# Designing a minibinder against a DUF1697 domain-containing protein

The target is a DUF1697 domain-containing protein from a Bdellovibrionales bacterium, or possibly one domain of it.

Target sequence: MKTHIALLRGINVSGQKSVKMDKLRTLCEKLGFKEVMTYVQSGNIVLKSPLSAPGVEKKLMAGIKKTFGFDVPVLVFSPADFSKVLKGSPYAKQKGVALDRLYVTFLAKPAPKAGLQKLGAISSGKDTFTAKGKFVYLHCPEGYGRSKLSNNVVEKALGLLATTRNWKTINELLEMSKS

Starting binder sequence: SSGLSPEDRAFLEERLDQMFDALDAGDKAAFSRVRRAAYQGFLRRVEESGRISAGEAAILRLFAALNEFYGEGNLDDFEIQDFLRRLVEAVDAA

Predicted starting complex, target first:
Amino acid sequence: MKTHIALLRGINVSGQKSVKMDKLRTLCEKLGFKEVMTYVQSGNIVLKSPLSAPGVEKKLMAGIKKTFGFDVPVLVFSPADFSKVLKGSPYAKQKGVALDRLYVTFLAKPAPKAGLQKLGAISSGKDTFTAKGKFVYLHCPEGYGRSKLSNNVVEKALGLLATTRNWKTINELLEMSKS
Amino acid sequence: SSGLSPEDRAFLEERLDQMFDALDAGDKAAFSRVRRAAYQGFLRRVEESGRISAGEAAILRLFAALNEFYGEGNLDDFEIQDFLRRLVEAVDAA
Repeated sequence: MKTHIALLRGINVSGQKSVKMDKLRTLCEKLGFKEVMTYVQSGNIVLKSPLSAPGVEKKLMAGIKKTFGFDVPVLVFSPADFSKVLKGSPYAKQKGVALDRLYVTFLAKPAPKAGLQKLGAISSGKDTFTAKGKFVYLHCPEGYGRSKLSNNVVEKALGLLATTRNWKTINELLEMSKS
Repeated sequence: SSGLSPEDRAFLEERLDQMFDALDAGDKAAFSRVRRAAYQGFLRRVEESGRISAGEAAILRLFAALNEFYGEGNLDDFEIQDFLRRLVEAVDAA
């Protein structure tokens, strides 16, 4: 049994693709996943399965489509991946940086250099980003709601499936994965 | 494109600014008052017009989703910020 952290992309935020967390947990149990936990409304799932991360992604996407009737992209990572994300932020180590202004955009594949150049041309104001592999670290000193570095903007610039979470959620998911 | 009258656009933009200011101040009571008033005020304006554009419908759906999930106490600060960002984008596009 392996512990997986699954991140759903784009549920519960448009008035479309409504997914209730109790129904999502029930679906995961019906799919054979064990020790299923969710965190907040954005589709953060901690679960156990002998499947690989791509196997969990495929099974969960198929189950969501069958149960809810719409496509929800899913990215699956390990607790080790989340530990690496938390250790790898160039911003979290800087003095004076508020952790509640830090975010990470998780990617399906490593960020292409050309896409990062496009993203850099779009960013403005005090917002900054750093890419390492499948992770784009964001620092938005004025908060995510005012930032132009939205998940959709990152997806378009990089040409990759992406989903974004704040620093607190990443820490909470790692802690939940240890239980 | 302009699915919103200038008056309705100004109404929504002012309420969004007030909601961001309430979040910055940590004032949950102010946020909840403005959030509910913005939705009900905009809904009334749309109802009085007798029709709804695709842009107006998108704005109302975002508010309804925010109100549903915020009222259940299940949104964190990031999710609220993301809702507000999506509302700003929807108002700009309408």

The site combines target loops around V13 and Q41, strand residues including Y103 and N166, and a helical stretch from Y144 to R146. The 94-residue binder meets it with helices 1, 3 and 4 and the loop before helix 4.

All structures and outcomes here are computed predictions, not laboratory measurements. Each variant is built from, and compared with, the best design so far, called the working design. Replacements are always in the binder.

## L62K and N74D

L62 in helix 3 grazes target V13 and S14, and loop residue N74 rests on target Q41. With lysine and aspartate there, the modelled interaction gets far weaker. No reliable pose emerges, so contacts cannot show whether either new charge is responsible.

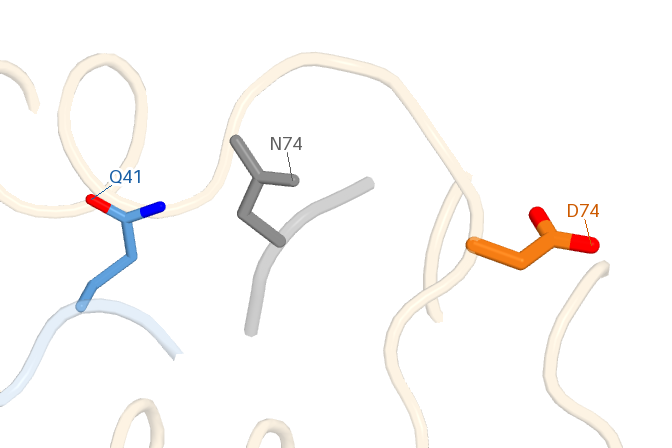
N74D beside target Q41, with the variant laid onto the earlier pose (old side chain gray, new orange, target blue). Each close-up shows one of several predicted models, with close polar atoms joined by dashes; the text counts only contacts that most of the models share.

## R85H

R85 in helix 4 lies against target Y144, G145 and S150. Histidine weakens the modelled interaction and leaves the binder's placement uncertain. The shorter, mostly neutral ring probably lacks arginine's reach.

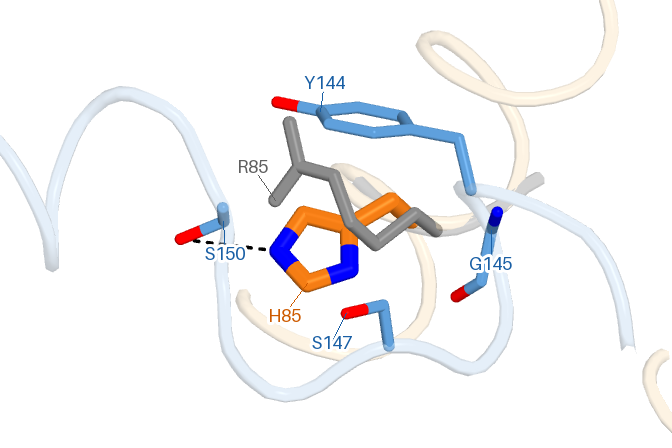
R85H with target Y144, G145, S147 and S150.

## N74F, E79W and R85A

N74 touches target Q41, R85 meets the target's Y144 region, and E79 in helix 4 hydrogen-bonds to target Q41 and S42. The modelled interaction becomes much weaker, with no dependable pose. Tryptophan cannot accept hydrogen bonds as glutamate does, and alanine removes most of a side chain, but neither effect is isolated.

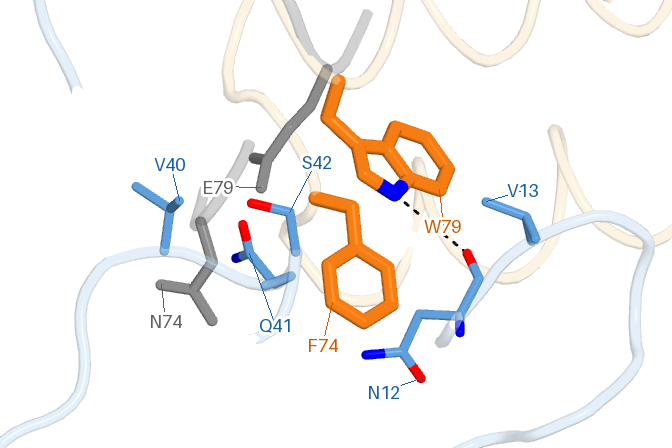
E79W and N74F with target N12, V13, V40, Q41 and S42.

## D92E

D92 in helix 4 has no steady contact with the target. Lengthening it by one methylene makes the modelled interaction far stronger, and this becomes the working design.

E92 has no steady contact either, so its own contacts do not explain the gain. Elsewhere, R85 gains hydrogen bonds to the backbone of target G145 and R146, and A65 meets target S14, while E68 and E72 lose their salt bridges to target K20.

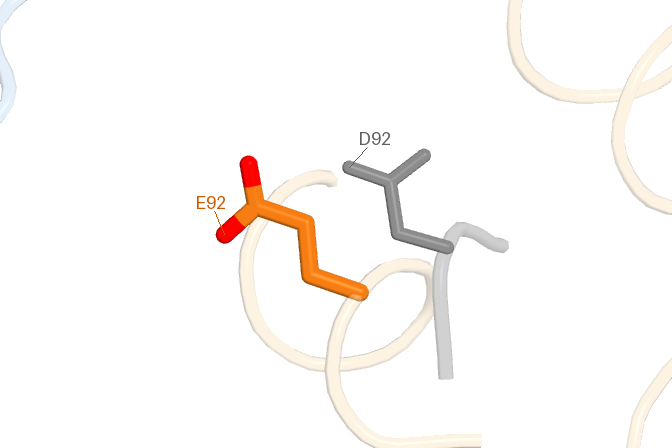
D92E, with no target residue close enough to draw.

## F20L, A58E and Q81E

F20 in helix 1 covers target G145 and R146, A58 in helix 3 has no steady partner, and Q81 in helix 4 hydrogen-bonds to the target's G145 backbone. Together the replacements weaken the modelled interaction. L20 keeps the same partners, E58 finds none, and E81 adds hydrogen bonds to target Y103 and the Y144 backbone. These contacts leave the decline unexplained.

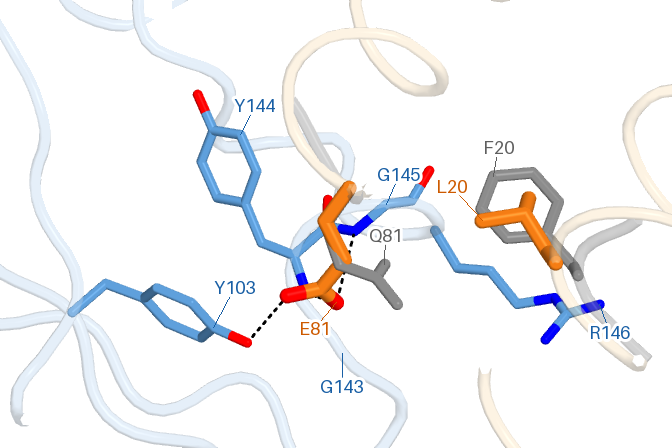
Q81E and F20L with target Y103 and G143 to R146.

## A58Q and L62I

In helix 3, A58 makes no lasting contact and L62 brushes target V13. The modelled interaction is essentially unchanged, so the working design stays. Q58 skims target S14 and Q16, and I62 skims target S14 and G15, perhaps too lightly to matter.

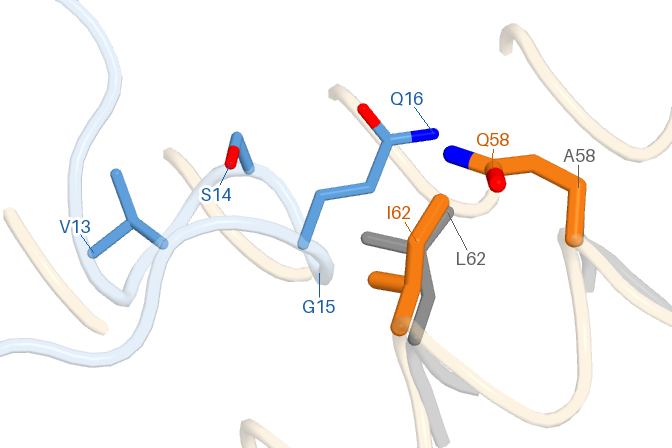
L62I and A58Q with target V13 to Q16.

## R61N and F83T

R61 in helix 3 leans on target Q16, and F83 in helix 4 on target V13. This pair gives a weaker modelled interaction. N61 only grazes target S14 and G15, and T83 has no steady contact. Both side chains are smaller, so lost packing on this loop is a likely cause.

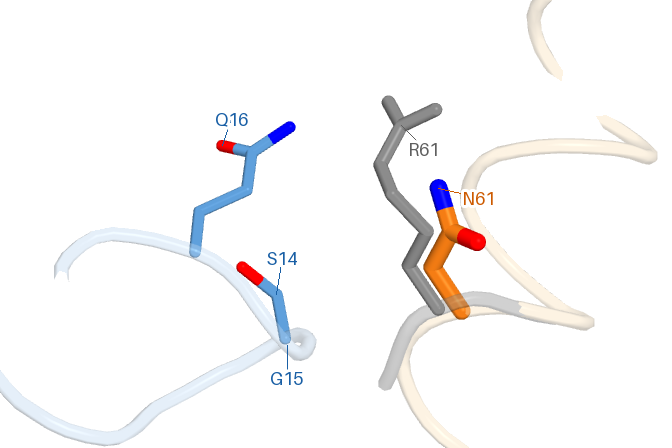
R61N with target S14, G15 and Q16.

## D24E, R61P and E89L

D24 in helix 1 forms a salt bridge with target R146, R61 touches target Q16, and E89 in helix 4 hydrogen-bonds to target S150 and N152. The modelled interaction weakens sharply, and no pose is trustworthy. Proline may disrupt helix 3, and leucine's side chain cannot hydrogen-bond.

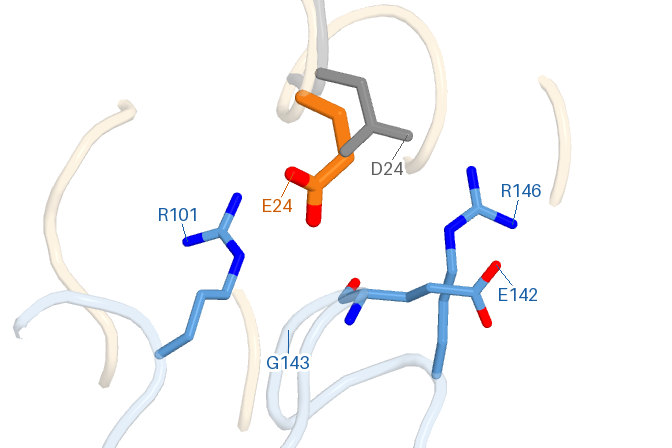
D24E, laid onto the earlier pose, with target R101, E142, G143 and R146.

## D21N, D76F and R85Q

D21 in helix 1 pairs with target R146, loop residue D76 brushes target V40 and T169, and R85 bonds to the target backbone from G145 to S147. The result is a far weaker modelled interaction without a settled pose. Removing a salt bridge and arginine's several hydrogen-bond donors could both contribute.

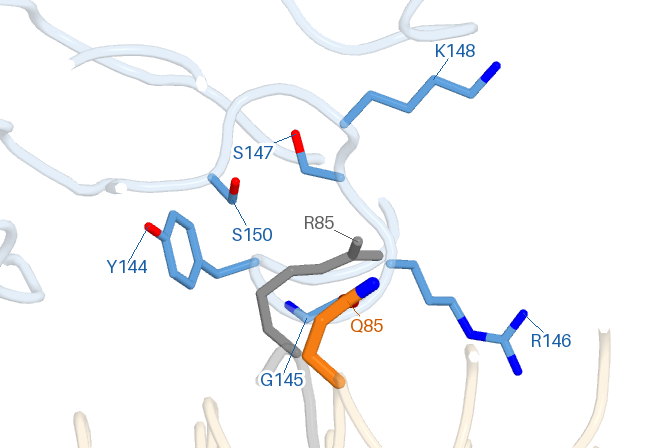
R85Q with target Y144 to K148 and S150.

## N74L

N74 sits against target Q41. Leucine alone makes the modelled interaction much weaker. L74 still touches that glutamine, but A65 leaves target S14 and E89 loses its bond to target N152. Other contacts form, so the size of the drop is hard to explain.

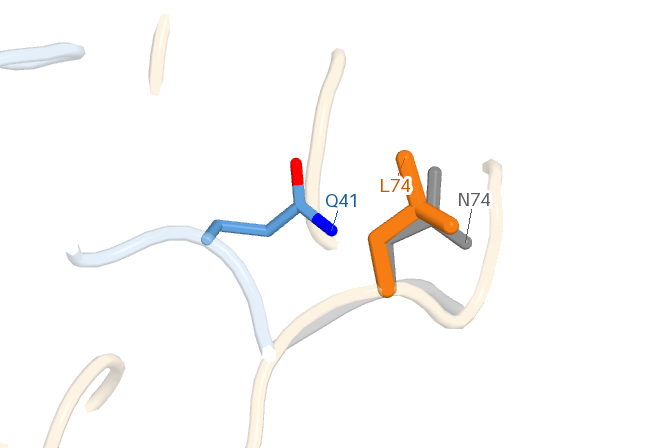
N74L beside target Q41.

## F69L and R85W

F69 in helix 3 rests on target N12, while R85 bonds to the target backbone from G145 to S147. The modelled interaction weakens greatly and the pose shifts. L69 meets target S18, W85 keeps only the bond to target G145, and F78 loses target Y103 and R165. Tryptophan's single side-chain donor probably cannot reproduce arginine's network.

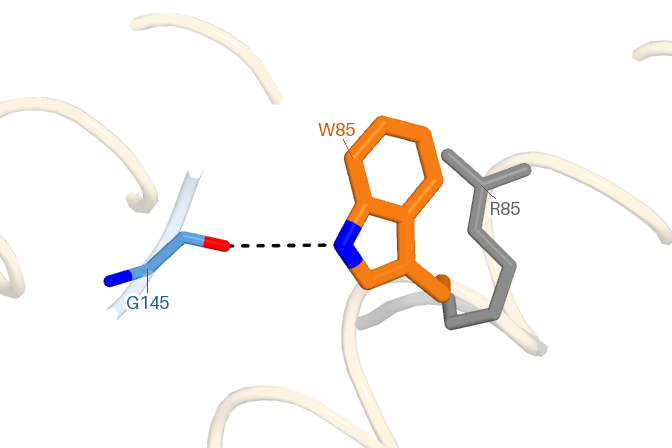
R85W near target G145, with the old binder laid onto the new pose.

## F20Y and Q81Y

F20 and Q81 both contact target G145, and F20 also touches target R146. Two tyrosines leave the modelled interaction far weaker, with no reliable placement. The added bulk may crowd this close approach to the target backbone.

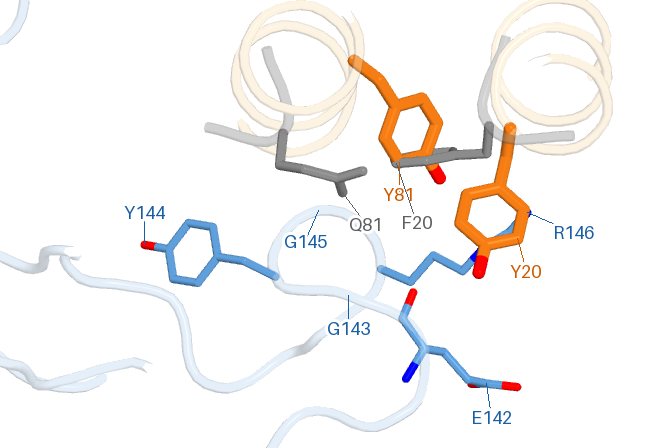
Q81Y and F20Y, laid onto the earlier pose, with target E142 to R146.

## L62I, N74L and D82M

L62 grazes target V13, N74 touches target Q41, and D82 in helix 4 lies against target Y144. The modelled interaction gets stronger, and all three replacements enter the working design.

I62 skims target S14 and G15, L74 stays on target Q41, and M82 spans target V13 and Y144. Methionine plausibly suits those hydrophobic neighbours better than aspartate, although no variant isolates it. N74L was harmful alone, so its effect is either outweighed or dependent on context.

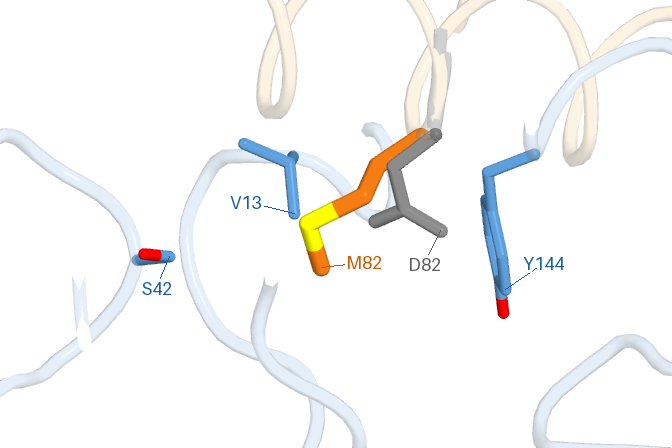
D82M with target V13, S42 and Y144.

## E68Q, L74D and F78A

E68 in helix 3 just reaches target K20, and L74 touches target Q41. F78 in helix 4 nestles among target Y103, Y144, T164, R165 and N166. A much weaker modelled interaction follows. Q68 has no steady contact, D74 hydrogen-bonds to target Q41, and A78 retains only target Y103 and N166. Losing the ring's packing is a likely cost, though aspartate at 74 also appeared in an earlier weakened variant.

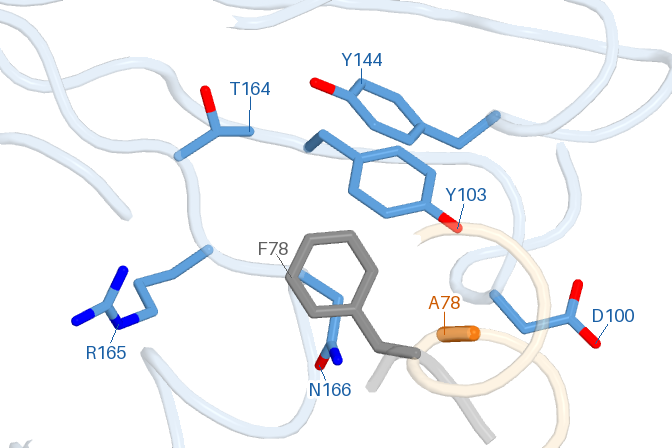
F78A with target D100, Y103, Y144 and T164 to N166.

## F20I and F69Y

F20 covers target G145 and R146, and F69 touches target N12. Here the modelled interaction gets weaker. Y69 adds hydrogen bonds to target N12 and S18, but I20 and Q81 lose packing on target G145, and M82 leaves target Y144. The lost packing may outweigh the new bonds.

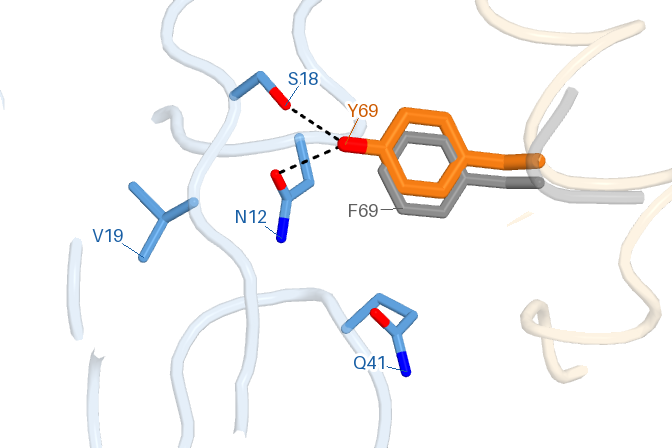
F69Y with target N12, S18, V19 and Q41.

## F20L, F78Y and R85E

F20 and R85 both meet target G145, and F78 occupies the patch around target Y103. The variant's modelled interaction is far weaker and its pose unresolved. Glutamate cannot donate hydrogen bonds to backbone carbonyls as arginine does, though the other replacements may also contribute.

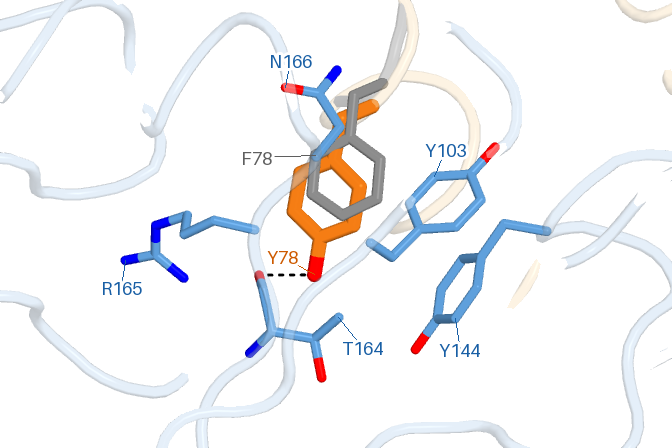
F78Y with target Y103, Y144 and T164 to N166.

## D17E and R86Y

D17 in helix 1 scarcely reaches target R146, and R86 in helix 4 rests on target S14. The pair strengthens the modelled interaction and is carried forward. E17 forms a salt bridge with target R146, while Y86 covers target V13 and S14. The acid's longer reach and the ring's broad face may each help.

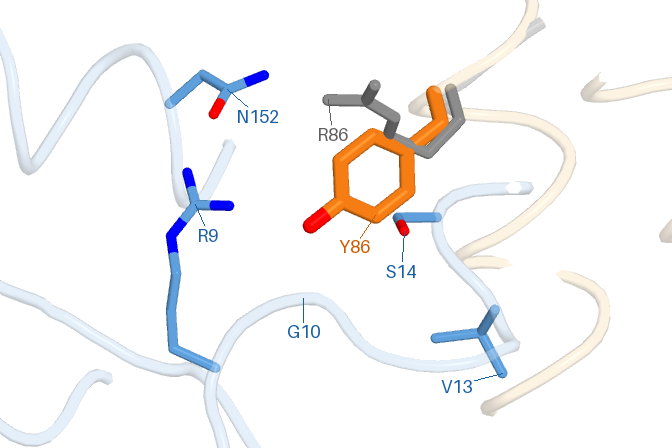
R86Y with target R9, G10, V13, S14 and N152.

## F78N and E79M

F78 fills the patch around target Y103. E79 touches target V13 and V40 and hydrogen-bonds to target Q41 and S42. Replacing both makes the modelled interaction far weaker. N78 touches only target N166, and M79 lies on target V40 and Q41 without hydrogen bonds. Each position seems to receive unsuitable chemistry: polar where a ring packed, nonpolar where an acid bonded.

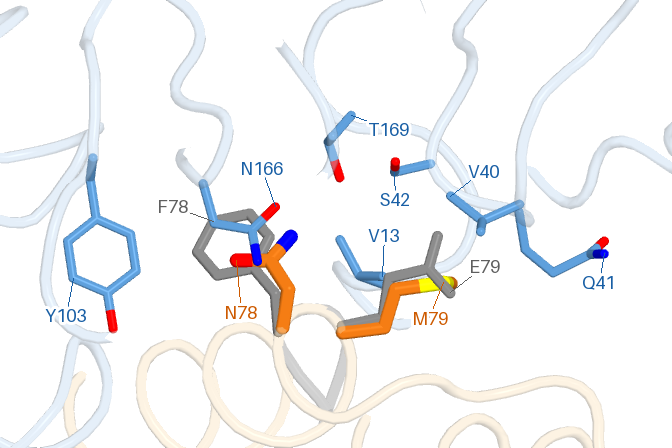
E79M and F78N with target V13, V40 to S42, Y103, N166 and T169.

## The final design

The best design overall carries D17E, L62I, N74L, D82M, R86Y and D92E. Its modelled interaction is far stronger than the starting binder's, and its interface is confidently predicted.

Final sequence: SSGLSPEDRAFLEERLEQMFDALDAGDKAAFSRVRRAAYQGFLRRVEESGRISAGEAAILRIFAALNEFYGEGLLDDFEIQMFLRYLVEAVEAA

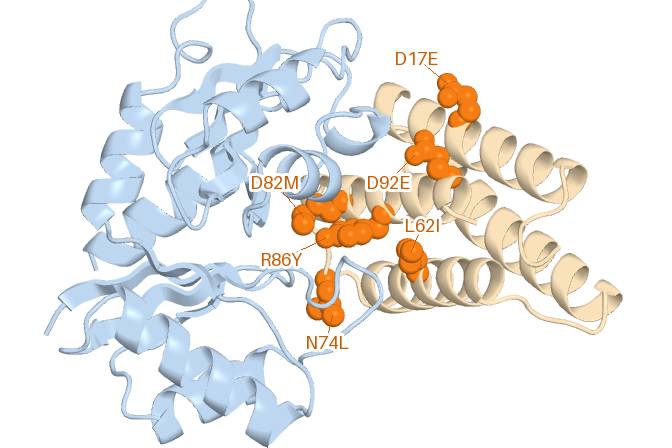
The final complex, with the target pale blue, the binder pale orange and side chains that differ from the start as orange spheres.

## What this target wants

The predictions favor an interface built around helix 4: phenylalanine at 78 for the patch around target Y103, glutamate at 79 for the backbone of target Q41 and S42, and arginine at 85 for the target backbone from G145 to S147. Of these, only R85 was replaced alone. In combination with other changes, they also favor methionine at 82 and tyrosine at 86, which join F83 around target V13. Glutamate at 92 is favored despite having no steady contact.

On helix 1, the favored arrangement places acids at 17, 21 and 24 around target R146, with F20 against target G145. F69, L74 and L75 pack around target Q41.

The predictions disfavor replacing R85, and combinations that shrink F78, remove E79's hydrogen bonds or add bulk at 20 and 81. Extra hydrogen bonds do not guarantee a stronger modelled interaction, and leucine at 74 is supported only alongside I62 and M82.